The target is the DUF6922 domain-containing protein from Marivirga, and the binder is a nanobody, numbered sequentially along its chain.

Target sequence: MKSLLSKLSKHLFWDVEVEKINPDTHASFIIERVLKKGTLQDFNVLNQIFSSEQTISIVKNLKHLDPKTANFAHIYFDIPKNEMKCYTKNQSQVKHWIY

Starting nanobody sequence: QVQLVESVGGLVQPGDSLRLSCAASGPGLWPNTVAWFRQVPGKEREFVSHIRISGRTYYADSVEGRFTISRDSAKRTVYLQMNTLAPEDTAAYYCAAGLFPNDYLTSVSGYPSWGQGTLVTVSS

Modelled complex:
Amino acid sequence: MKSLLSKLSKHLFWDVEVEKINPDTHASFIIERVLKKGTLQDFNVLNQIFSSEQTISIVKNLKHLDPKTANFAHIYFDIPKNEMKCYTKNQSQVKHWIY
Amino acid sequence: QVQLVESVGGLVQPGDSLRLSCAASGPGLWPNTVAWFRQVPGKEREFVSHIRISGRTYYADSVEGRFTISRDSAKRTVYLQMNTLAPEDTAAYYCAAGLFPNDYLTSVSGYPSWGQGTLVTVSS
């Protein structure tokens, strides 16, 4: 796990000490950084660190993603928009009724 | 481009089972969809089954109930379990993959990446 973290692009973790990152407790942080700023190779490393089930679960619960990142995650991970908090939380009450 | 390698096929008797595997390797994204197609000489490749990264599966009518597609994300491998094989299942079986969903997932045009194929022969 930690040796795989060292294969991620260094720019993803410029503001933290990488040695203090724990995949078991910081999964959401790692996944969000790769989604927003990762290269394609960073996604390949991410898929070795976390199962697709883990990644999909975390992505569903991210409250804030920019539209481009949210749409990429929706398409690539095959997650319906109505199951993603970034789509449902940021909508008006009327938009929360739309499937 | 993702590289796809199918397991060795085989010669089996009617009613037998066989399991094929397709291992994905190379740089880049894990495929959103992996599919199996098959081809009888002189005919076009026909869709058999696909599995999406979410775990959702789909089968051609001719194999539904007899074939099962599954995946192991840790091994980056997709399997096709073929039960109750009949002579009409004799074909070259191909693994195919795409990075993103599209409207052509039951057609060869939906998949940019292909394995070399493996022969399955069911004796008559």

Every structure and every effect described here is computed by a structure prediction model, not measured, and real binding may differ.

## Step 1: leucine 29 to glutamine, arginine 56 to proline

The first step pairs two substitutions, leucine 29 to glutamine in CDR1 and arginine 56 to proline in CDR2. The model does not settle on a reliable placement of the starting nanobody, so no target contacts can be assigned to either old residue.

The pair is predicted to weaken binding, and the starting sequence remains the parent sequence. The variant has no dependable placement either, so the contacts offer no explanation. Chemically, the step removes a greasy side chain and a positive charge.

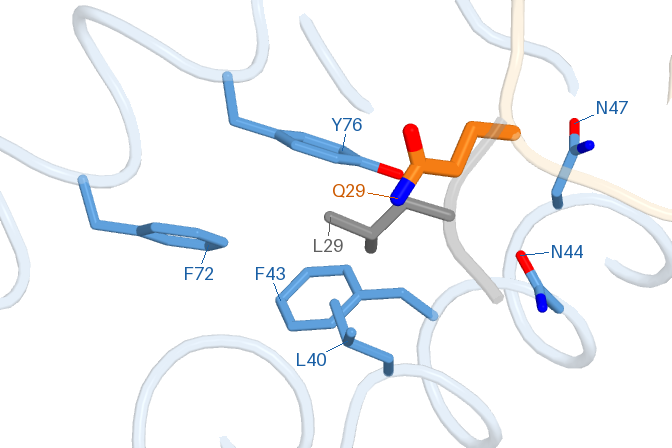
Leucine 29 to glutamine, with the old side chain in gray, the new one in orange and target residues, including Phe43, Asn47 and Tyr76, in blue. Throughout, dashed lines are the polar contacts of just the one model drawn; a bond that most other predictions lack is treated as absent in the text.

## Step 2: leucine 29 to isoleucine, leucine 99 to valine

Two conservative substitutions follow: leucine 29 to isoleucine in CDR1 and leucine 99 to valine in CDR3. The contacts of both leucines are still undefined.

The predicted effect is neutral, and the parent sequence stays as it was. No reliable interface appears. All four side chains are aliphatic, which may be why so little changes.

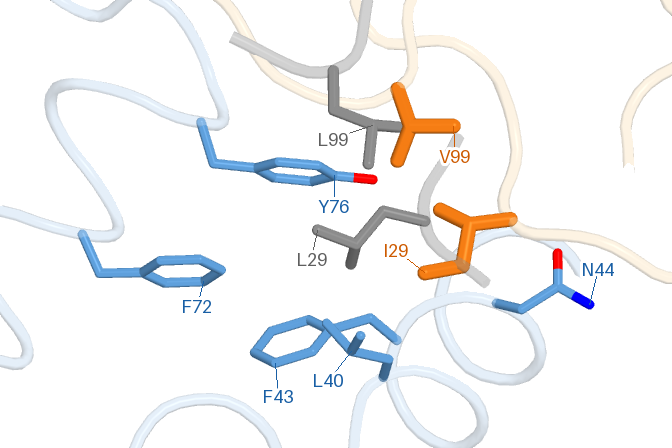
Leucine 29 to isoleucine and leucine 99 to valine, drawn with target residues Leu40, Phe43, Asn44, Phe72 and Tyr76.

## Step 3: proline 27 to glutamine, leucine 29 to threonine, serine 54 to leucine

This step changes CDR1 twice, with proline 27 to glutamine and leucine 29 to threonine, and CDR2 once, with serine 54 to leucine. None of the old residues has an assignable contact.

A predicted loss results, and the substitutions are not carried forward. With no trustworthy placement before or after, the contacts cannot show which of the three is responsible.

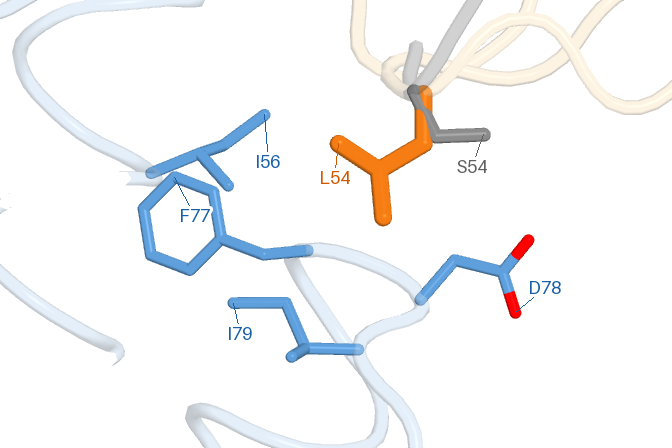
Serine 54 to leucine, drawn with target residues Ile56, Phe77, Asp78 and Ile79.

## Step 4: glycine 28 to asparagine, asparagine 102 to serine

Here glycine 28 in CDR1 becomes asparagine, and asparagine 102 in CDR3 becomes serine. Neither old residue has a defined partner on the target.

The predicted effect is positive, and both substitutions enter the parent sequence. The nanobody now has a usable predicted placement, in which Asn28 lies lightly against the target's Gln41 and Asn44, while Ser102 makes no lasting contact. Asparagine's polar side chain may suit these polar neighbors, but so slight a contact hardly explains the gain, and the two substitutions are not separated.

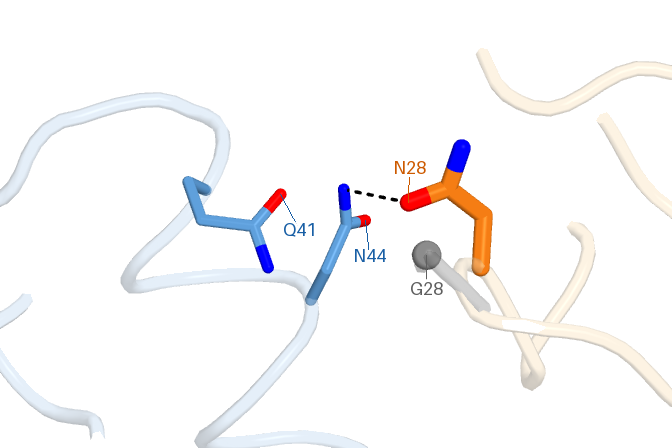
Glycine 28 to asparagine beside target residues Gln41 and Asn44, with the old binder laid onto the new pose.

## Step 5: proline 27 to leucine, serine 54 to threonine

Proline 27 is replaced by leucine and serine 54 by threonine. In the parent sequence, Pro27 forms a hydrogen bond through its backbone to the target's Gln48. Ser54 forms a hydrogen bond to Asp78 and packs against it.

This is a large predicted loss, and the parent sequence is kept. The defined interface disappears. Threonine retains serine's hydroxyl group, so its extra bulk is a more likely problem than lost polarity, though the change at Pro27 may contribute.

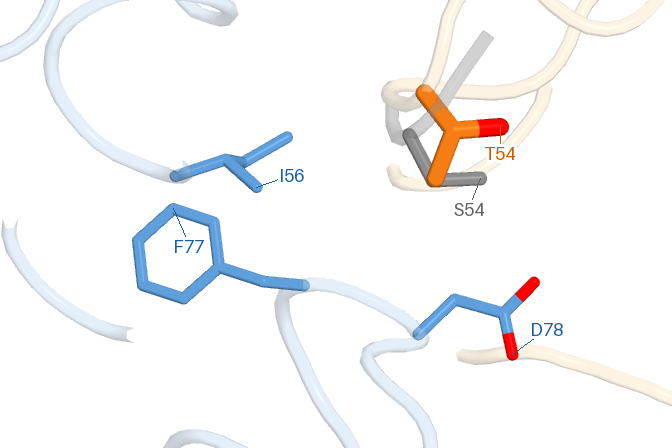
Serine 54 to threonine, drawn with target residues Ile56, Phe77 and Asp78.

## Step 6: asparagine 32 to phenylalanine, serine 54 to isoleucine

Asparagine 32 in CDR1 becomes phenylalanine, and serine 54 becomes isoleucine. The Asn32 side chain hydrogen-bonds to the backbone of the target's Tyr76, and Ser54 holds Asp78 as before.

Together they are predicted to diminish binding, and neither is kept. No dependable contacts remain at either position. Both new side chains are larger and unable to hydrogen-bond, which plausibly costs the polar links to Tyr76 and Asp78.

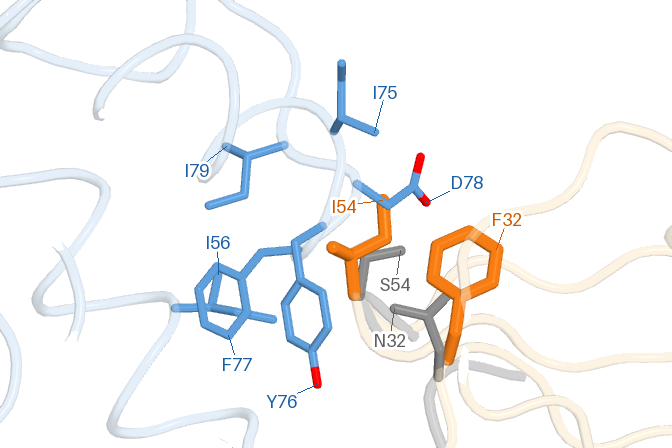
Asparagine 32 to phenylalanine and serine 54 to isoleucine near target residues Tyr76, Phe77 and Asp78, with the variant laid onto the earlier design's pose.

## Step 7: arginine 56 to asparagine, proline 101 to valine

Arginine 56 is exchanged for asparagine and proline 101, in CDR3, for valine. Arg56 forms a salt bridge with the target's Asp78 and also hydrogen-bonds to its backbone. Pro101 packs against Ile75 and Tyr76.

The model predicts a large loss, so the parent sequence does not change. Both sets of contacts are lost. Asparagine carries no charge to pair with Asp78, a likely part of the cost, but the share due to valine cannot be told from this step.

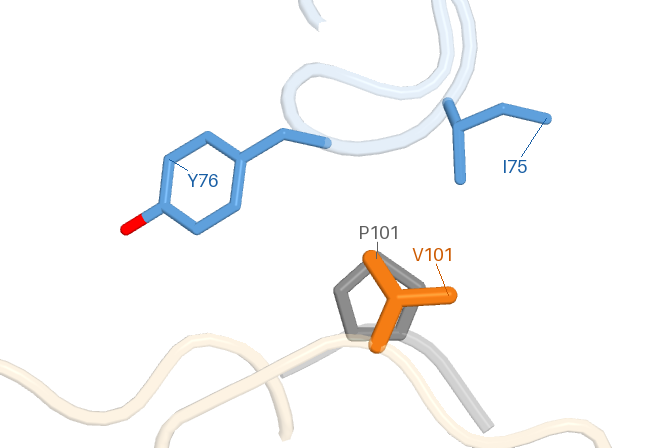
Proline 101 to valine, drawn with target residues Ile75 and Tyr76.

## Step 8: isoleucine 53 to leucine

A single substitution in CDR2 replaces isoleucine 53 with leucine. Ile53 packs against the target's Ser52, Tyr76 and Phe77.

Despite the similarity of the two residues, binding is predicted to weaken greatly, and isoleucine stays. The interface is no longer defined. Leucine is about as large and greasy as isoleucine, so the shape of the side chain probably matters here.

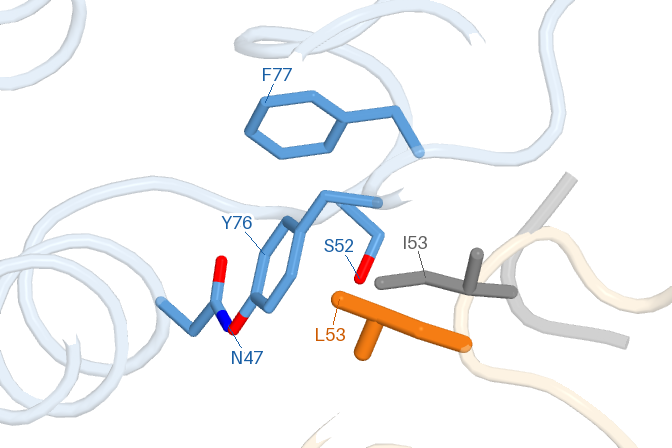
Isoleucine 53 to leucine, drawn with target residues Asn47, Ser52, Tyr76 and Phe77.

## Step 9: tryptophan 30 to leucine

Tryptophan 30 in CDR1 becomes leucine. In the parent sequence its large aromatic side chain packs against the target's Asn47.

A large predicted loss follows, and tryptophan is retained. Leu30 has no reliable contacts. It is greasy but much smaller and not aromatic, so it probably cannot fill the same space.

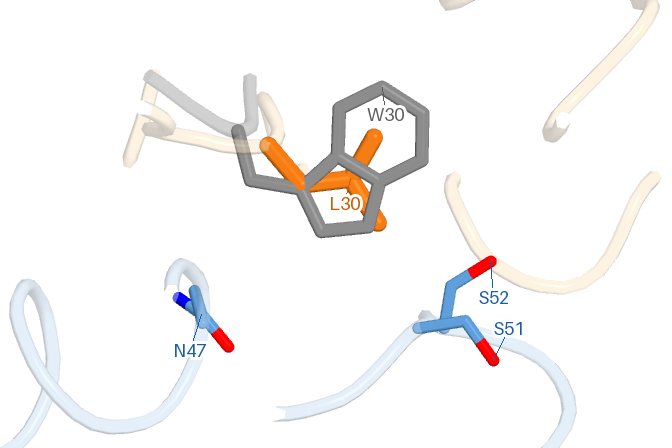
Tryptophan 30 to leucine, drawn with target residues Asn47, Ser51 and Ser52.

## Step 10: leucine 29 to glutamine, proline 101 to methionine

Leucine 29 is again changed to glutamine, this time with proline 101 to methionine. Leu29 only grazes the target's Gln48, whereas Pro101 packs against Ile75 and Tyr76.

The predicted effect is negative, and the parent sequence stands. Neither new residue has a dependable contact. Methionine is greasy but flexible, so losing proline's rigid shape may matter; the part played by glutamine remains open.

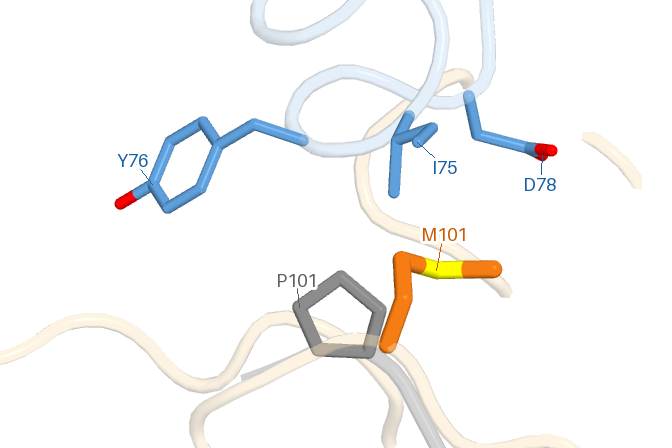
Proline 101 to methionine, drawn with target residues Ile75, Tyr76 and Asp78.

## Step 11: leucine 29 to arginine

Position 29 now changes alone, from leucine to arginine. The old side chain has only its light contact with Gln48.

This substitution is predicted to boost binding and joins the parent sequence. Arg29 lies lightly against the target's Asn47 and Gln48. A long, charged side chain may suit these polar neighbors better than leucine, although such faint contacts do not fully account for the gain.

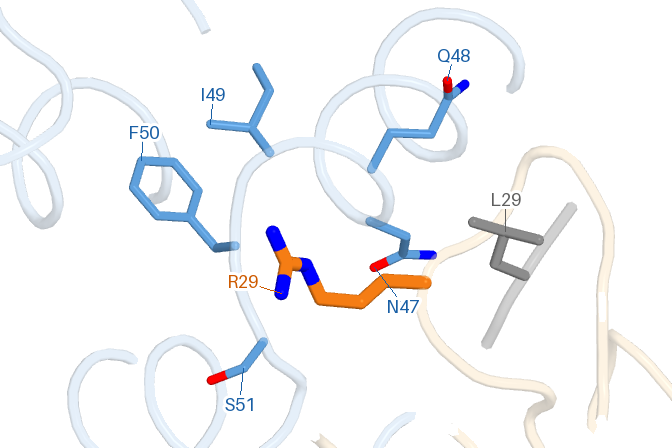
Leucine 29 to arginine near target residues Asn47, Gln48, Ile49, Phe50 and Ser51, with the old binder laid onto the new pose.

## Step 12: isoleucine 53 to threonine

Isoleucine 53 is tested again, now as threonine. It still packs against Ser52, Tyr76 and Phe77 of the target.

The predicted loss is large, and isoleucine is kept. No defined contacts survive. Threonine is also branched but smaller and more polar, so it probably fills this partly aromatic site less well.

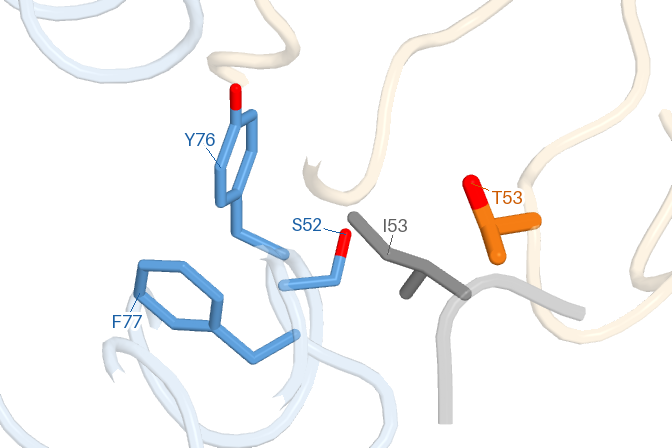
Isoleucine 53 to threonine, drawn with target residues Ser52, Tyr76 and Phe77.

## Step 13: arginine 56 to histidine

Arginine 56 alone becomes histidine. The arginine forms a salt bridge with the target's Asp78 and a hydrogen bond to its backbone.

Histidine is predicted to weaken binding, and the parent sequence keeps arginine. His56 still hydrogen-bonds to Asp78, but the salt bridge is gone. Histidine is shorter and usually uncharged near neutral pH, which fits a weaker hold on this acidic residue.

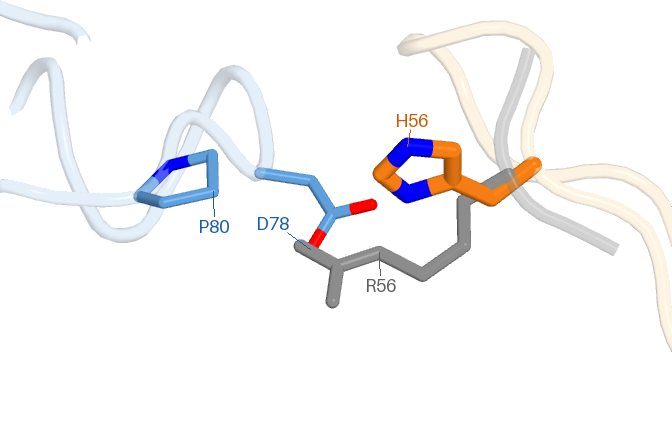
Arginine 56 to histidine, drawn with target residues Asp78 and Pro80.

## Step 14: arginine 29 to leucine, valine 34 to tryptophan, leucine 99 to asparagine

Arginine 29 returns to leucine, valine 34 in CDR1 becomes tryptophan, and leucine 99 becomes asparagine. Arg29 lightly touches Asn47 and Gln48, Leu99 lightly touches Tyr76, and Val34 has no steady target contact.

The predicted effect is negligible, and none of the three is carried forward. Leu29 now packs against the target's Phe43 and Asn44, with a backbone hydrogen bond to Asn44. Asn99 keeps the light touch on Tyr76, Trp34 gains nothing steady, and the unchanged Phe100 packs against Tyr76. These new contacts may offset the loss of arginine.

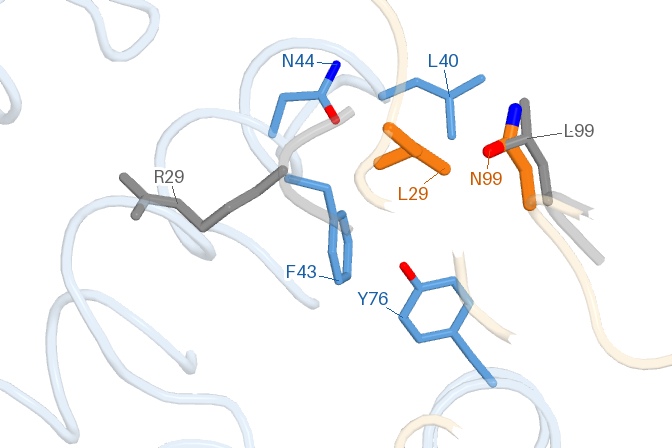
Arginine 29 to leucine and leucine 99 to asparagine near target residues Phe43, Asn44 and Tyr76, with the old binder laid onto the new pose.

## Step 15: arginine 52 to lysine, phenylalanine 100 to glutamine

Arginine 52 in CDR2 becomes lysine, and phenylalanine 100 in CDR3 becomes glutamine. Arg52 packs against the target's Asp78 and forms a salt bridge with it, while Phe100 brushes Tyr76.

No real change is predicted, and the parent sequence is retained. Lys52 preserves both contacts, as expected from its positive charge, and Gln100 still brushes Tyr76. Asn28 also comes to pack against Gln48, without a predicted benefit.

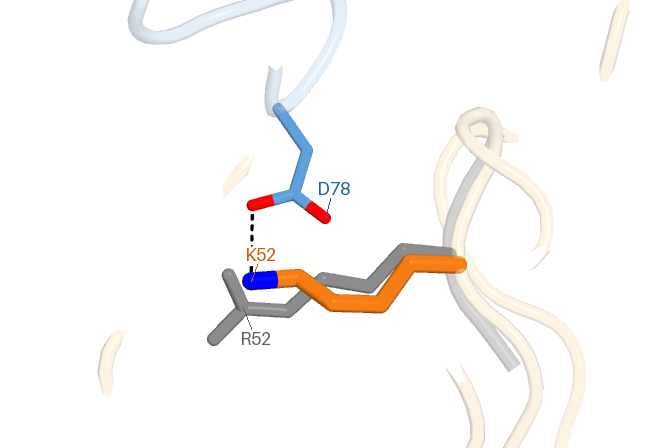
Arginine 52 to lysine beside target residue Asp78.

## Step 16: asparagine 32 to glycine, isoleucine 53 to histidine, phenylalanine 100 to leucine

Three substitutions are combined: asparagine 32 to glycine, isoleucine 53 to histidine and phenylalanine 100 to leucine. Asn32 hydrogen-bonds to the backbone of Tyr76, Ile53 packs against Ser52, Tyr76 and Phe77, and Phe100 touches Tyr76 lightly.

The combination brings a large predicted loss and is dropped. All three lose their defined contacts. Glycine has no side chain to hydrogen-bond, and histidine is more polar than isoleucine; either could contribute, but the step does not separate them.

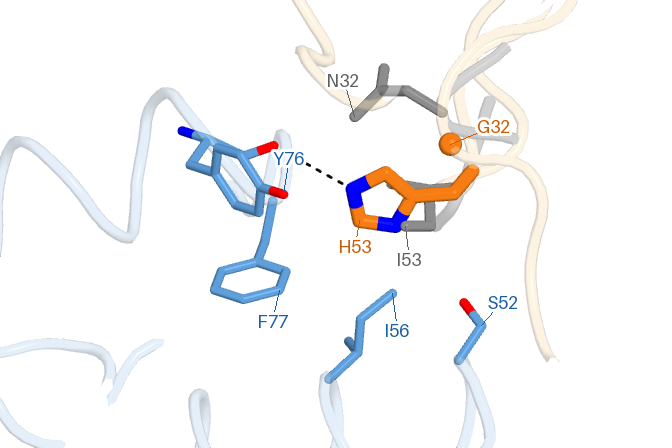
Asparagine 32 to glycine and isoleucine 53 to histidine, drawn with target residues Ser52, Ile56, Tyr76 and Phe77.

## Step 17: tyrosine 104 to glutamate

Tyrosine 104 in CDR3 becomes glutamate. The tyrosine has no steady contact with the target.

Binding is predicted to stay about the same, and the parent sequence keeps tyrosine. Glu104 makes no steady contact either, which fits the neutral result. Elsewhere, Asn28 packs against the target's Gln48.

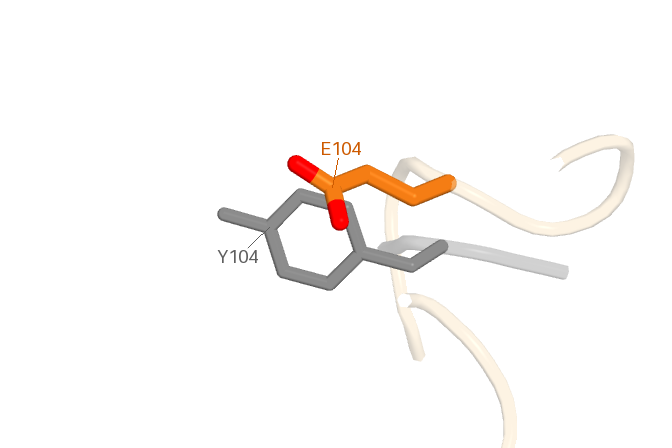
Tyrosine 104 to glutamate, with no target residue close enough to be drawn.

## Step 18: proline 101 to isoleucine

Proline 101 alone becomes isoleucine. It packs against the target's Ile75 and Tyr76.

The predicted loss is large, so proline remains. Ile101 has no dependable contact. Since isoleucine is also greasy, proline's compact, rigid shape is probably what this position needs.

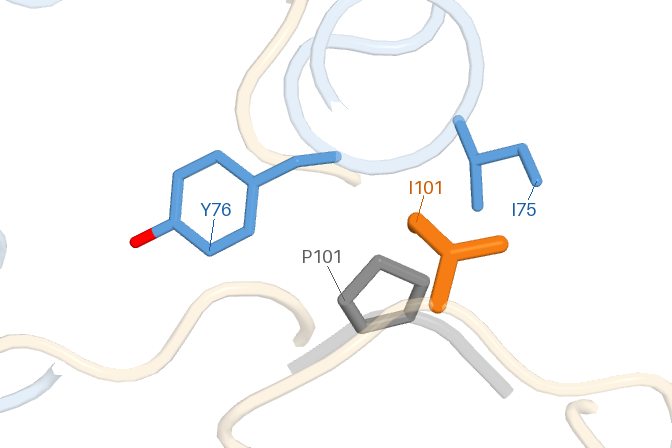
Proline 101 to isoleucine, drawn with target residues Ile75 and Tyr76.

## Step 19: asparagine 28 to glycine, proline 31 to isoleucine, tyrosine 104 to glutamate

Asparagine 28 returns to glycine, proline 31 in CDR1 becomes isoleucine, and tyrosine 104 becomes glutamate. Asn28 touches Asn44 lightly; Pro31 and Tyr104 have no steady target contact.

The trio is predicted to strengthen binding, and all three substitutions are carried forward. Gly28 lies lightly against Asn47 and Gln48, while Ile31 and Glu104 still lack steady contacts. The clearest change is at the unchanged Arg29, which gains a backbone hydrogen bond to Asn47, a side-chain hydrogen bond to the backbone of Ile49, and packing against Ile49. Arg56 loses its hydrogen bond to the backbone of Asp78. The changes in CDR1 may help Arg29 settle, but their separate effects are unknown. Glutamate 104 alone is neutral in step 17.

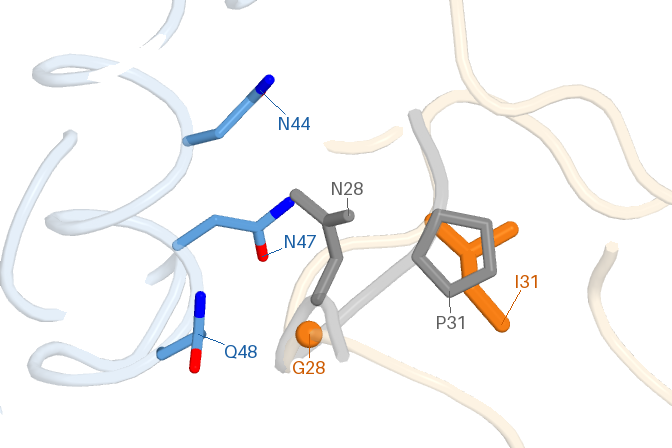
Asparagine 28 to glycine and proline 31 to isoleucine, drawn with target residues Asn44, Asn47 and Gln48.

## The final design

The sequence from step 19 is the best overall, with a large predicted gain over the starting nanobody. It differs from the start by arginine 29, isoleucine 31, serine 102 and glutamate 104. The model places its interface with moderate confidence.

Final nanobody sequence: QVQLVESVGGLVQPGDSLRLSCAASGPGRWINTVAWFRQVPGKEREFVSHIRISGRTYYADSVEGRFTISRDSAKRTVYLQMNTLAPEDTAAYYCAAGLFPSDELTSVSGYPSWGQGTLVTVSS

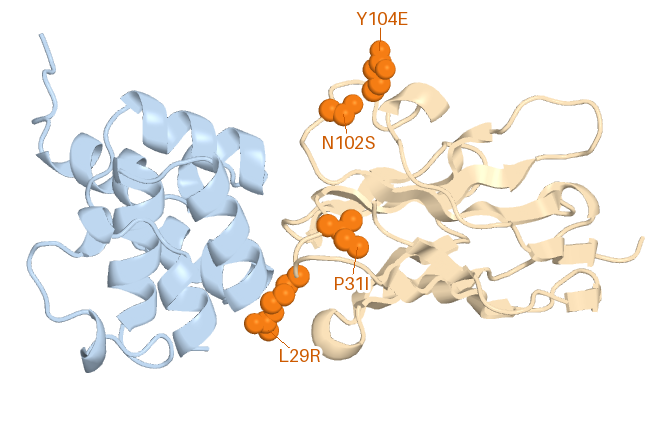
The whole final complex, with the target in pale blue, the binder in pale orange and the side chains that differ from the start as orange spheres.

## What this target wants from a binder

The predictions favor a large aromatic residue at position 30. In the final model, Trp30 packs among target residues that include Phe43, Leu46, Tyr76 and Phe77, and leucine is a poor substitute. Position 53 favors isoleucine: leucine and threonine each bring a large predicted loss alone, and histidine does so in combination. Position 101 favors proline. Isoleucine fails there alone, and valine and methionine appear only in losing combinations, so greasiness by itself is not enough.

The target's Asp78 calls for positive charge. Arg56 is better kept than changed to histidine, while lysine appears to be tolerated at position 52. Small, polar Ser54 also contacts Asp78, and bulkier replacements are best avoided, though each was tried only alongside other substitutions. The same doubt applies to Asn32, whose side chain reaches the backbone of Tyr76.

Arginine at position 29 is favored over leucine when changed alone, yet leucine's return in step 14 is neutral in company, so this preference is less firm. Position 104 has no steady contact and tolerates glutamate. Arg71 and Ser73, in the framework, contact the target's Glu53 in the final model, but neither was varied, so their importance remains open.